Side-chain changes in a minibinder against a Poribacteria macro domain

The target is a macro domain-containing protein from Poribacteria bacterium: MEMVEVRQGSITDVECDVAVVNLFRGVKHPGGATGAMDRAMNGAITRAIADFDGELGECLVLDGQGSVKAKKVLVVGLGSSASFGYEEVEKAAYAAAKEGLKHGRTIATIIHGAGIGGLDPVEAAKRVASGSKKAFEEAGASDAKLLIVEFNPEKAKAVEEALKGG

The starting binder has 67 residues: NKKYYKVDVNSEEYKEFIKAYFEYEKTGDEDKFIKLIKKHGWEEYLRYVVYDDEAFYDYIMEKIKKQ

Here is the predicted structure of the unmutated complex.
């Protein structure tokens, strides 16, 4: 099995040690994949983020508690939406992977910035893979797996094709 | 940019939609967000952005019908 795999589906339904979603600074009404995860967890993310600032690379880890397929859910901060770009995607992915490795070796993630963040899904996914691989390499976690999960089948196909050929 | 989707994520109109969506996520001002979607015809942008949150998309579309 390759270190990085693309899967079409809902982040709420992926069996993994850690499922990564995100928030921009100041978001209190999560939407998109984070909103879907929050609803699957009966509002657990919304309740937990009262003290979460959403600073770039800030992590909040929640127990999945059987409500989702992931054992843990990790919310990573993306920082300010006004200054958000592909470098921030890479930094957030790095931080999420580094924190995620404390909780397991199979880490599923959405593509930071590919929806609400307004970035191109293919380029954002390349940065997610790059940042996550850096964290895995630094930790010596050669058995770690990154599952890039995208619910939109058109986005998922494009990302999978791009990550195969580069 | 290559076109992988129906939505051009580099267009200025899409960028304006993203600003409005993000303002909604910060403020919770649903009425303002719905009015902007209806005024500008941003239904496809919303669907593209929240494709993985069909309940929210359906909820907003129903609210638009009532306005």
């Amino acid at each position: 099995m390759e270190m990085v795999e693309v899967r079409q589906g809902s982040i709420t339904d992926v069996e993994c040690d850690v499922a990564v979603v995100n928030l921009f600074r100041g978001v209190k009404h999560p939407g998109g994949a984070t909103g879907a995860m929050d609803r699957a967890m009966n509002g657990a993310i919304t309740r937990a983020i009262a003290d979460f600032d959403g600073e770039l690379g800030e992590c909040l880890v929640l127990d999945g508690q059987g409500s989702v397929k992931a054992k843990k859910v990790l919310v990573v901060g993306l920082g300010s939406s006004a200054s958000f770009g592909y470098e921030e995607v890479e930094k957030a992915a790095y931080a999420a992977a580094k924190e995620g490795l404390k909780h397991g070796r199979t880490i599923a993630t959405i593509i930071h910035g590919a929806g609400i963040g307004g970035l191109d899904p293919v380029e954002a996914a390349k940065r997610v893979a790059s940042g996550s691989k850096k964290a895995f390499e630094e930790a010596g976690a050669s058995d770690a797996k990154l599952l890039i999960v995208e619910f939109n089948p058109e986005k998922a196909k494009a990302v999978e094709e791009a990550l195969k050929g580069g | 940019n290559k076109k992988y989707y129906k939505v051009d994520v580099n267009s200025e109109e899409y960028k304006e939609f993203i600003k409005a969506y993000f303002e909604y996520e910060k403020t919770g001002d649903e009425d303002k967000f719905i009015k902007l979607i209806k005024k500008h015809g941003w239904e496809e942008y919303l669907r593209y952005v929240v494709y993985d949150d069909e309940a929210f998309y359906d909820y907003i579309m129903e609210k638009i019908k009532k306005q």

The site includes two glycine-rich target loops, one around G31 and G32 and the other carrying the hydrophobic I116, together with the aromatic F24 and F151 and the positively charged R39 and K155. The binder meets it mainly with helix 1, helix 3 and the loop after helix 3.

Every structure here, and every gain, loss or lack of change, is estimated by computation rather than measured. Each design is made from the best one so far, called the template, and compared with it.

What happens when Y14G and E25P are made in helix 1?

Result: Predicted affinity decreases sharply, and the model cannot place the binder reliably. Binder E25 makes backbone hydrogen bonds with target K28 and H29. Proline lacks a backbone NH, and both proline and glycine tend to destabilize helices, so either change could disturb this arrangement.

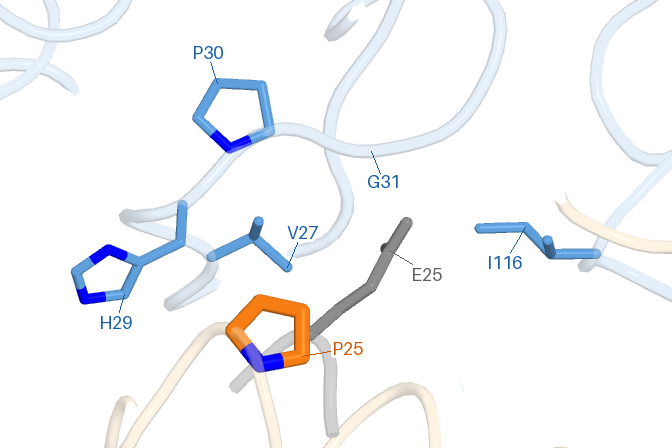
E25P is shown with the old side chain gray, the new one orange, and target V27, H29, P30 and G31 blue. Throughout, dashed lines are the polar contacts of just the one model drawn; some don't hold up in repeat predictions, and the text doesn't count them.

How do F22Y in helix 1 and V49L in helix 3 fare?

Result: This design is expected to be a weaker binder, with no dependable bound structure. In the template, F22 rests against target F24 and S81, and V49 against target I116. Both replacements are larger, so crowding is a possible cause.

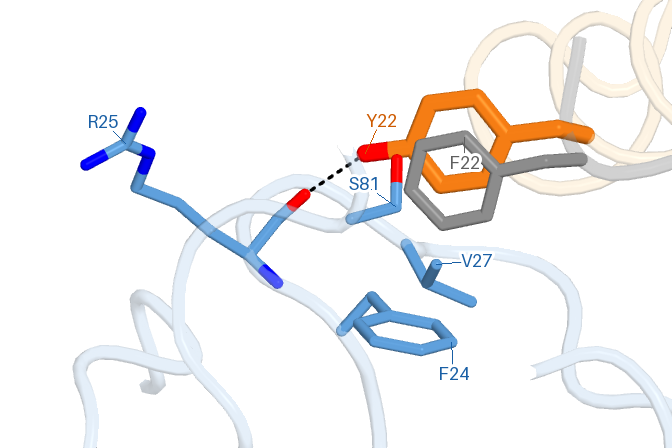
F22Y is shown with target F24, R25, V27 and S81.

What follows from I18K, F22D, Y48L and E54N?

Result: The set is predicted to impair binding and yields no reliable complex. Binder I18 and F22 cover target I116 and F24, respectively, and charges are probably costly on such nonpolar surfaces, though no change is tested alone.

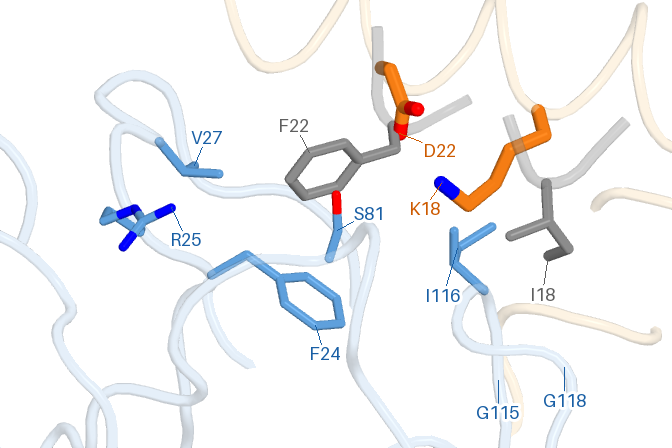
F22D and I18K are shown with target F24, S81 and I116.

What is the effect of I18L, D31E, V49A and A55V?

Result: Predicted affinity increases, and this design becomes the template. Binder L18 and A49 both keep contact with target I116, while E31 stays off the interface. In helix 4, V55 reaches target R39, which alanine does not, and binder V9 now meets target G118. The added packing may explain the gain, but the credit belongs to the set.

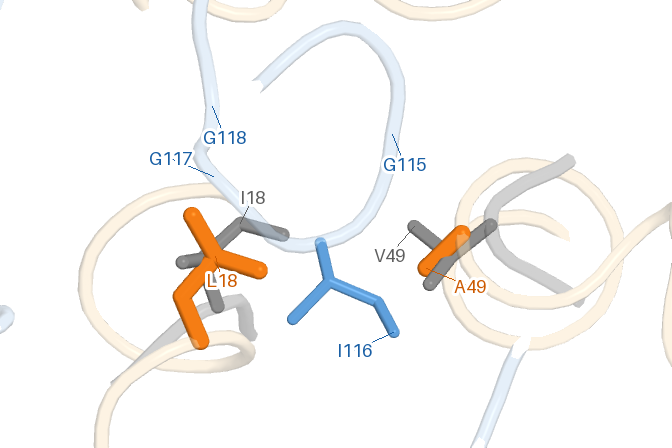
I18L and V49A are shown with target G115, I116, G117 and G118.

How does a design with Y5M, E25D, A49Q and D53S compare?

Result: It is far less likely to bind, by the model, and has no trustworthy placement. Serine cannot keep the salt bridge from binder D53 to target R39, aspartate may be too short for the hydrogen bond from binder E25 to target G31, and glutamine brings a polar group toward target I116. Any of these could contribute.

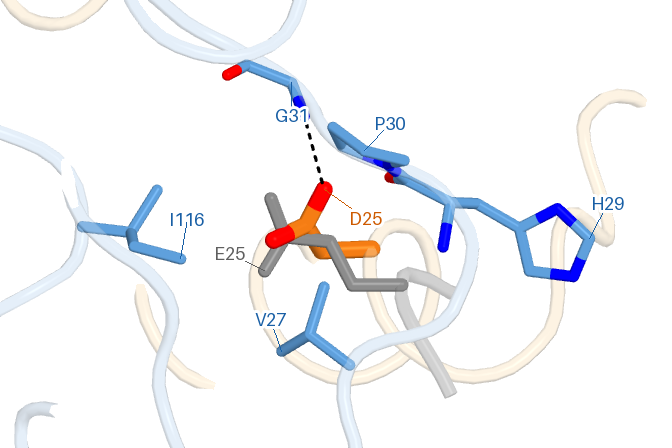
E25D is shown with target V27, H29, P30 and G31.

What do K26Y and Y48L do together?

Result: The pair is predicted to be deleterious. Binder Y26 lies against target G26 and V27, which lysine only grazes. However, L48 loses the tyrosine's hydrogen bond to the backbone of target A114 and most of its contact with target K155, and binder Y14 loses its hydrogen bond to target G115. The losses apparently outweigh the gain.

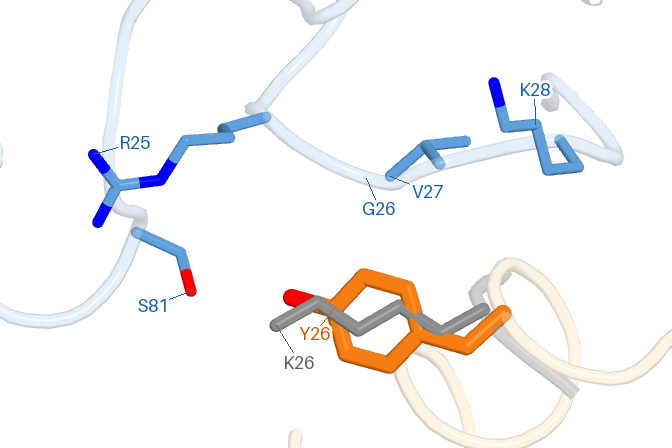
K26Y is shown with target R25, G26, V27 and K28.

What about Y5F, K26Q, A49V and D52R?

Result: A much weaker binder is expected, and the model settles on no bound arrangement. Binder D52 fits against target G32, A33 and F151 and accepts a hydrogen bond from the A33 backbone. Arginine is much longer and its side chain cannot accept that bond, making it a plausible cause among the four.

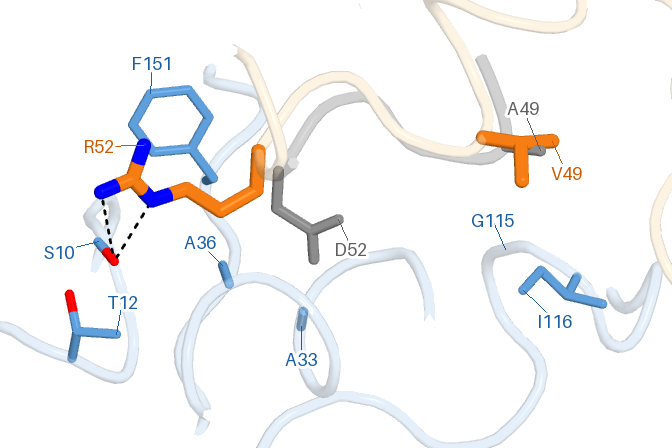
D52R and A49V are shown with target A33, A36, I116 and F151.

How does the template respond to K26I and Y51E?

Result: The changes are predicted to improve binding, and both are carried forward. In the loop after helix 3, E51 gives up contact with target P153 but adds a hydrogen bond to target N152 and a salt bridge to target K155. Binder D53 also gains a hydrogen bond to the backbone of target G32. Since I26 remains as peripheral as the lysine it replaces, the new polar contacts are the likelier explanation.

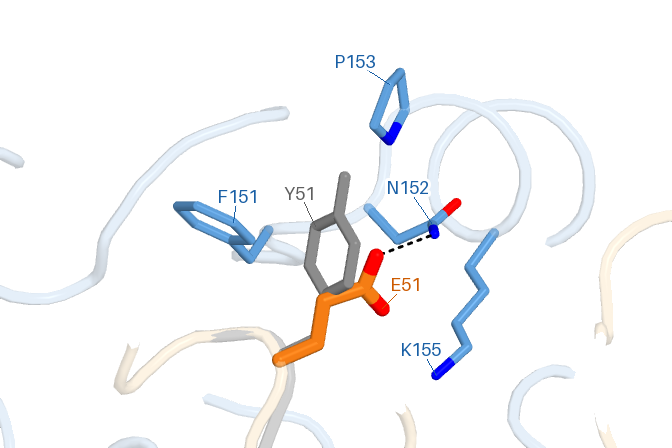
Y51E is shown with target F151, N152, P153 and K155.

What comes of Y48P and D52E?

Result: The pair is predicted to be neutral, so the template stays. Binder P48 leaves target K155, and E52 hydrogen bonds to the target backbone at I11 instead of A33. Binder Y5 gains a hydrogen bond to target K155, while the binder's E51 salt bridge and Y14 hydrogen bond disappear. The contacts do not make clear why these losses cost so little.

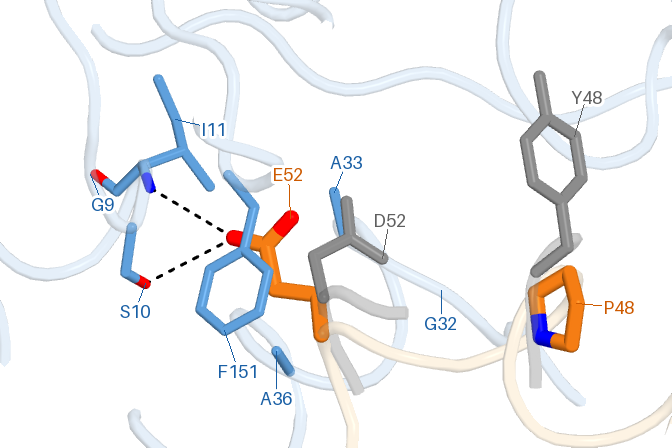
D52E and Y48P are shown with target I11, G32, A33 and F151.

What happens with two histidines, E25H and G28H?

Result: They are predicted to be strongly deleterious. Both hydrogen bond to target H29, but binder position 25 loses its contact with target V27, its backbone pairing with target K28 and its bond to target G31. Bonds to one residue seem a poor substitute for a grip along the loop.

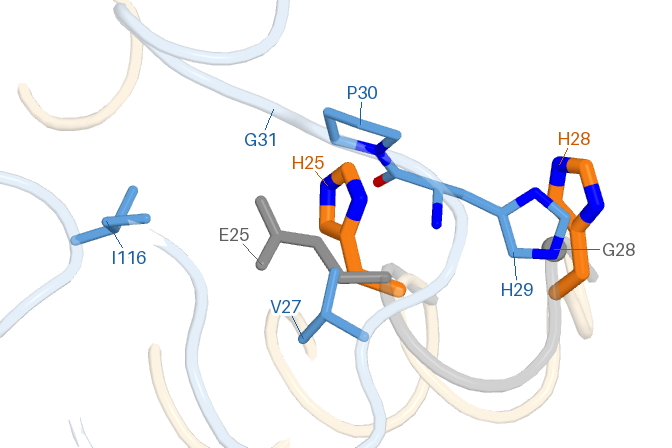
E25H and G28H are shown with target V27, H29, P30 and G31.

How do F22V and D53Y affect the design?

Result: Predicted affinity decreases. Binder V22 still meets target F24 and S81, but no longer I116. Binder Y53 lies along target G32, A33 and A36, without the aspartate's salt bridge to target R39 or hydrogen bond to G32. Extra packing probably fails to repay those polar interactions, though the smaller residue at 22 may also matter.

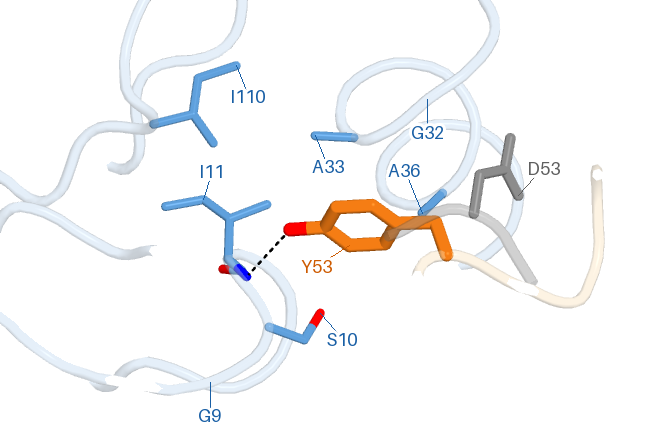
D53Y is shown with target G32, A33 and A36.

What is the outcome of Y4R, L18V, I26T and E51D?

Result: By the model, this design is less likely to bind. Binder R4 abandons the tyrosine's broad contact with target P121, V122, E154, K155 and A158. Binder D51 keeps the bonds to target N152 and K155 but sits near the negative charge of target E150, while V18 still reaches target I116. Lost packing and repulsion may both contribute.

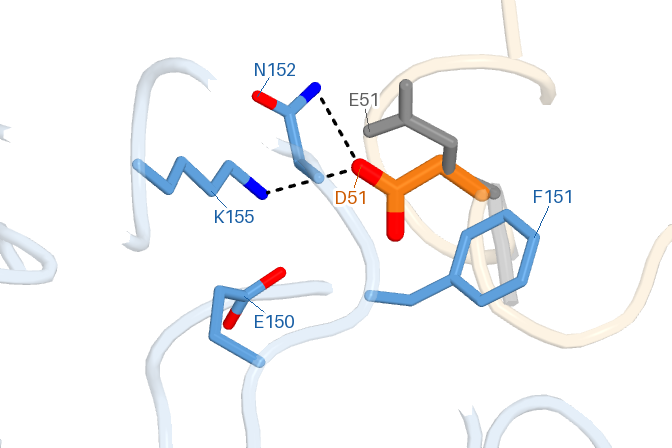
E51D is shown with target E150, F151, N152 and K155.

What do A49I, V50R, D52G and E54L bring?

Result: Together they are predicted to impair binding. Binder I49 fits closer to target G115 and I116, and L54 to target F151. Yet R50 largely loses the valine's contacts with target G32 and I116, and binder positions 14, 52 and 53 all lose hydrogen bonds to the target backbone. The added hydrophobic contact appears insufficient to compensate.

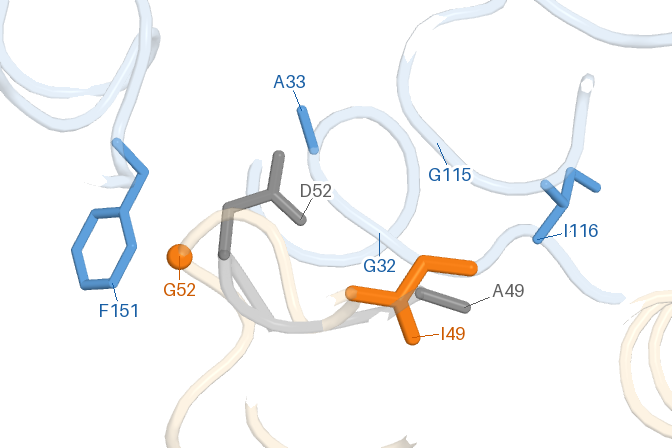
D52G and A49I are shown with target G32, A33, I116 and F151.

How do V9I and L46F perform?

Result: They are predicted to be beneficial, and both enter the template. In the binder's opening loop, valine only brushes target G118, whereas the longer isoleucine reaches target L119 and D120. Binder E25 and F56 also gain contacts with target H29 and G31, respectively. F46 has no consistent contact with the target, but it might help by altering the binder's own packing.

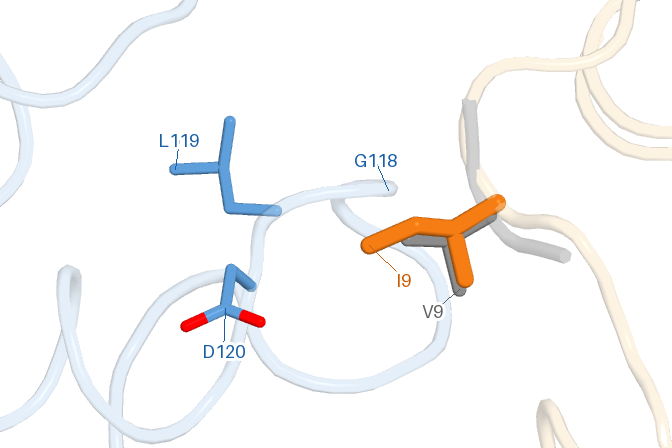
V9I is shown with target G118, L119 and D120.

What about N1G and Y4F near the binder's amino terminus?

Result: Predicted affinity is essentially unchanged, and neither change is kept. Position 1 stays off the interface. The ring at position 4 still meets target E154 while trading target N152 for K155, suggesting that the tyrosine hydroxyl adds little.

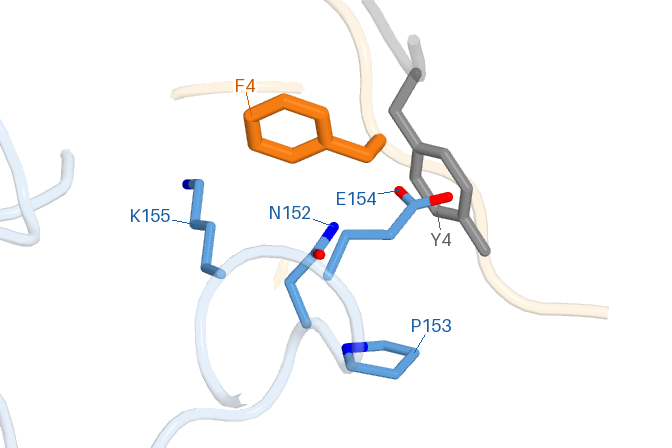
Y4F is shown with target N152, P153, E154 and K155.

What follows from F22T and D52L?

Result: The design is expected to bind about as well as the template, which is retained. Binder T22 only skims target F24 and S81, and binder E51 loses its salt bridge. L52 gives up the hydrogen bond to target A33 but nestles among target S10, A33, A36 and F151, and this packing may offset the losses.

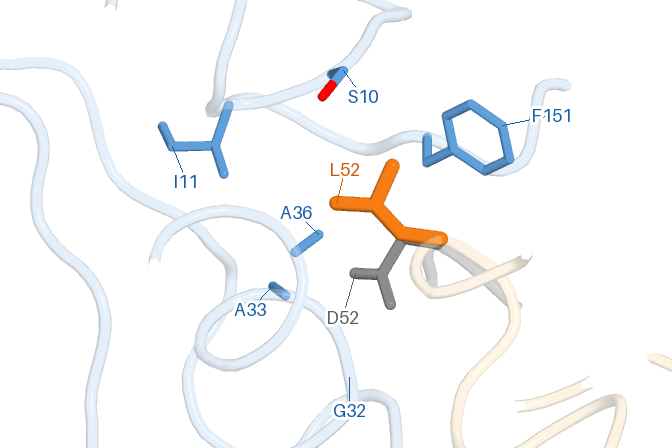
D52L is shown with target S10, A33, A36 and F151.

The best design overall carries V9I, I18L, K26I, D31E, L46F, V49A, Y51E and A55V. It is predicted to be a much stronger binder than the start, with a confidently modelled interface: NKKYYKVDINSEEYKEFLKAYFEYEITGDEEKFIKLIKKHGWEEYFRYAVEDDEVFYDYIMEKIKKQ

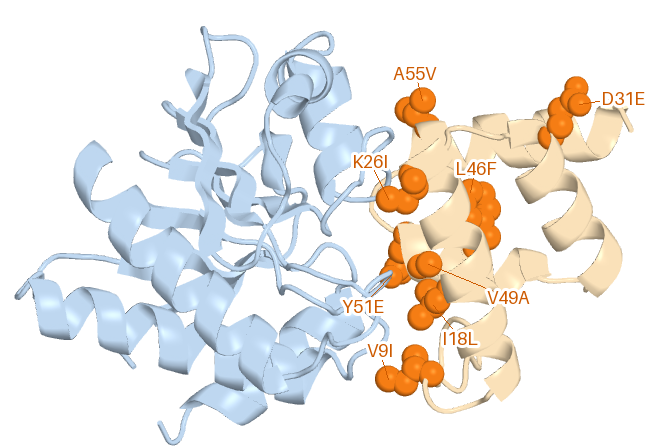
The whole final complex is shown with the target pale blue, the binder pale orange, and side chains that differ from the start as orange spheres.

For this target, the predictions favor hydrogen bonds to its loop backbones, surrounded by nonpolar packing. Glutamate at binder position 25 holds the target loop from V27 to G31, and every design replacing it fares far worse, though always alongside other changes. Acidic side chains at binder positions 51 and 53 suit target K155 and R39. Binder L18, Y21 and a small A49 surround target I116, with Y14 bonding to the neighboring backbone, while the nonpolar I9 and V55 extend the contact.

Other binder positions allow some choice. Position 4 takes tyrosine or phenylalanine, and position 52 accepts aspartate, glutamate or leucine in the combinations tried. F22 and Y48 are reasonable defaults, although each is replaced in one neutral design. The predictions argue against proline or glycine in helix 1, charges at 18 and 22, bulkier residues at 49, arginine or glycine at 52, and losing the acid at 53, with each warning resting on changes made in combination.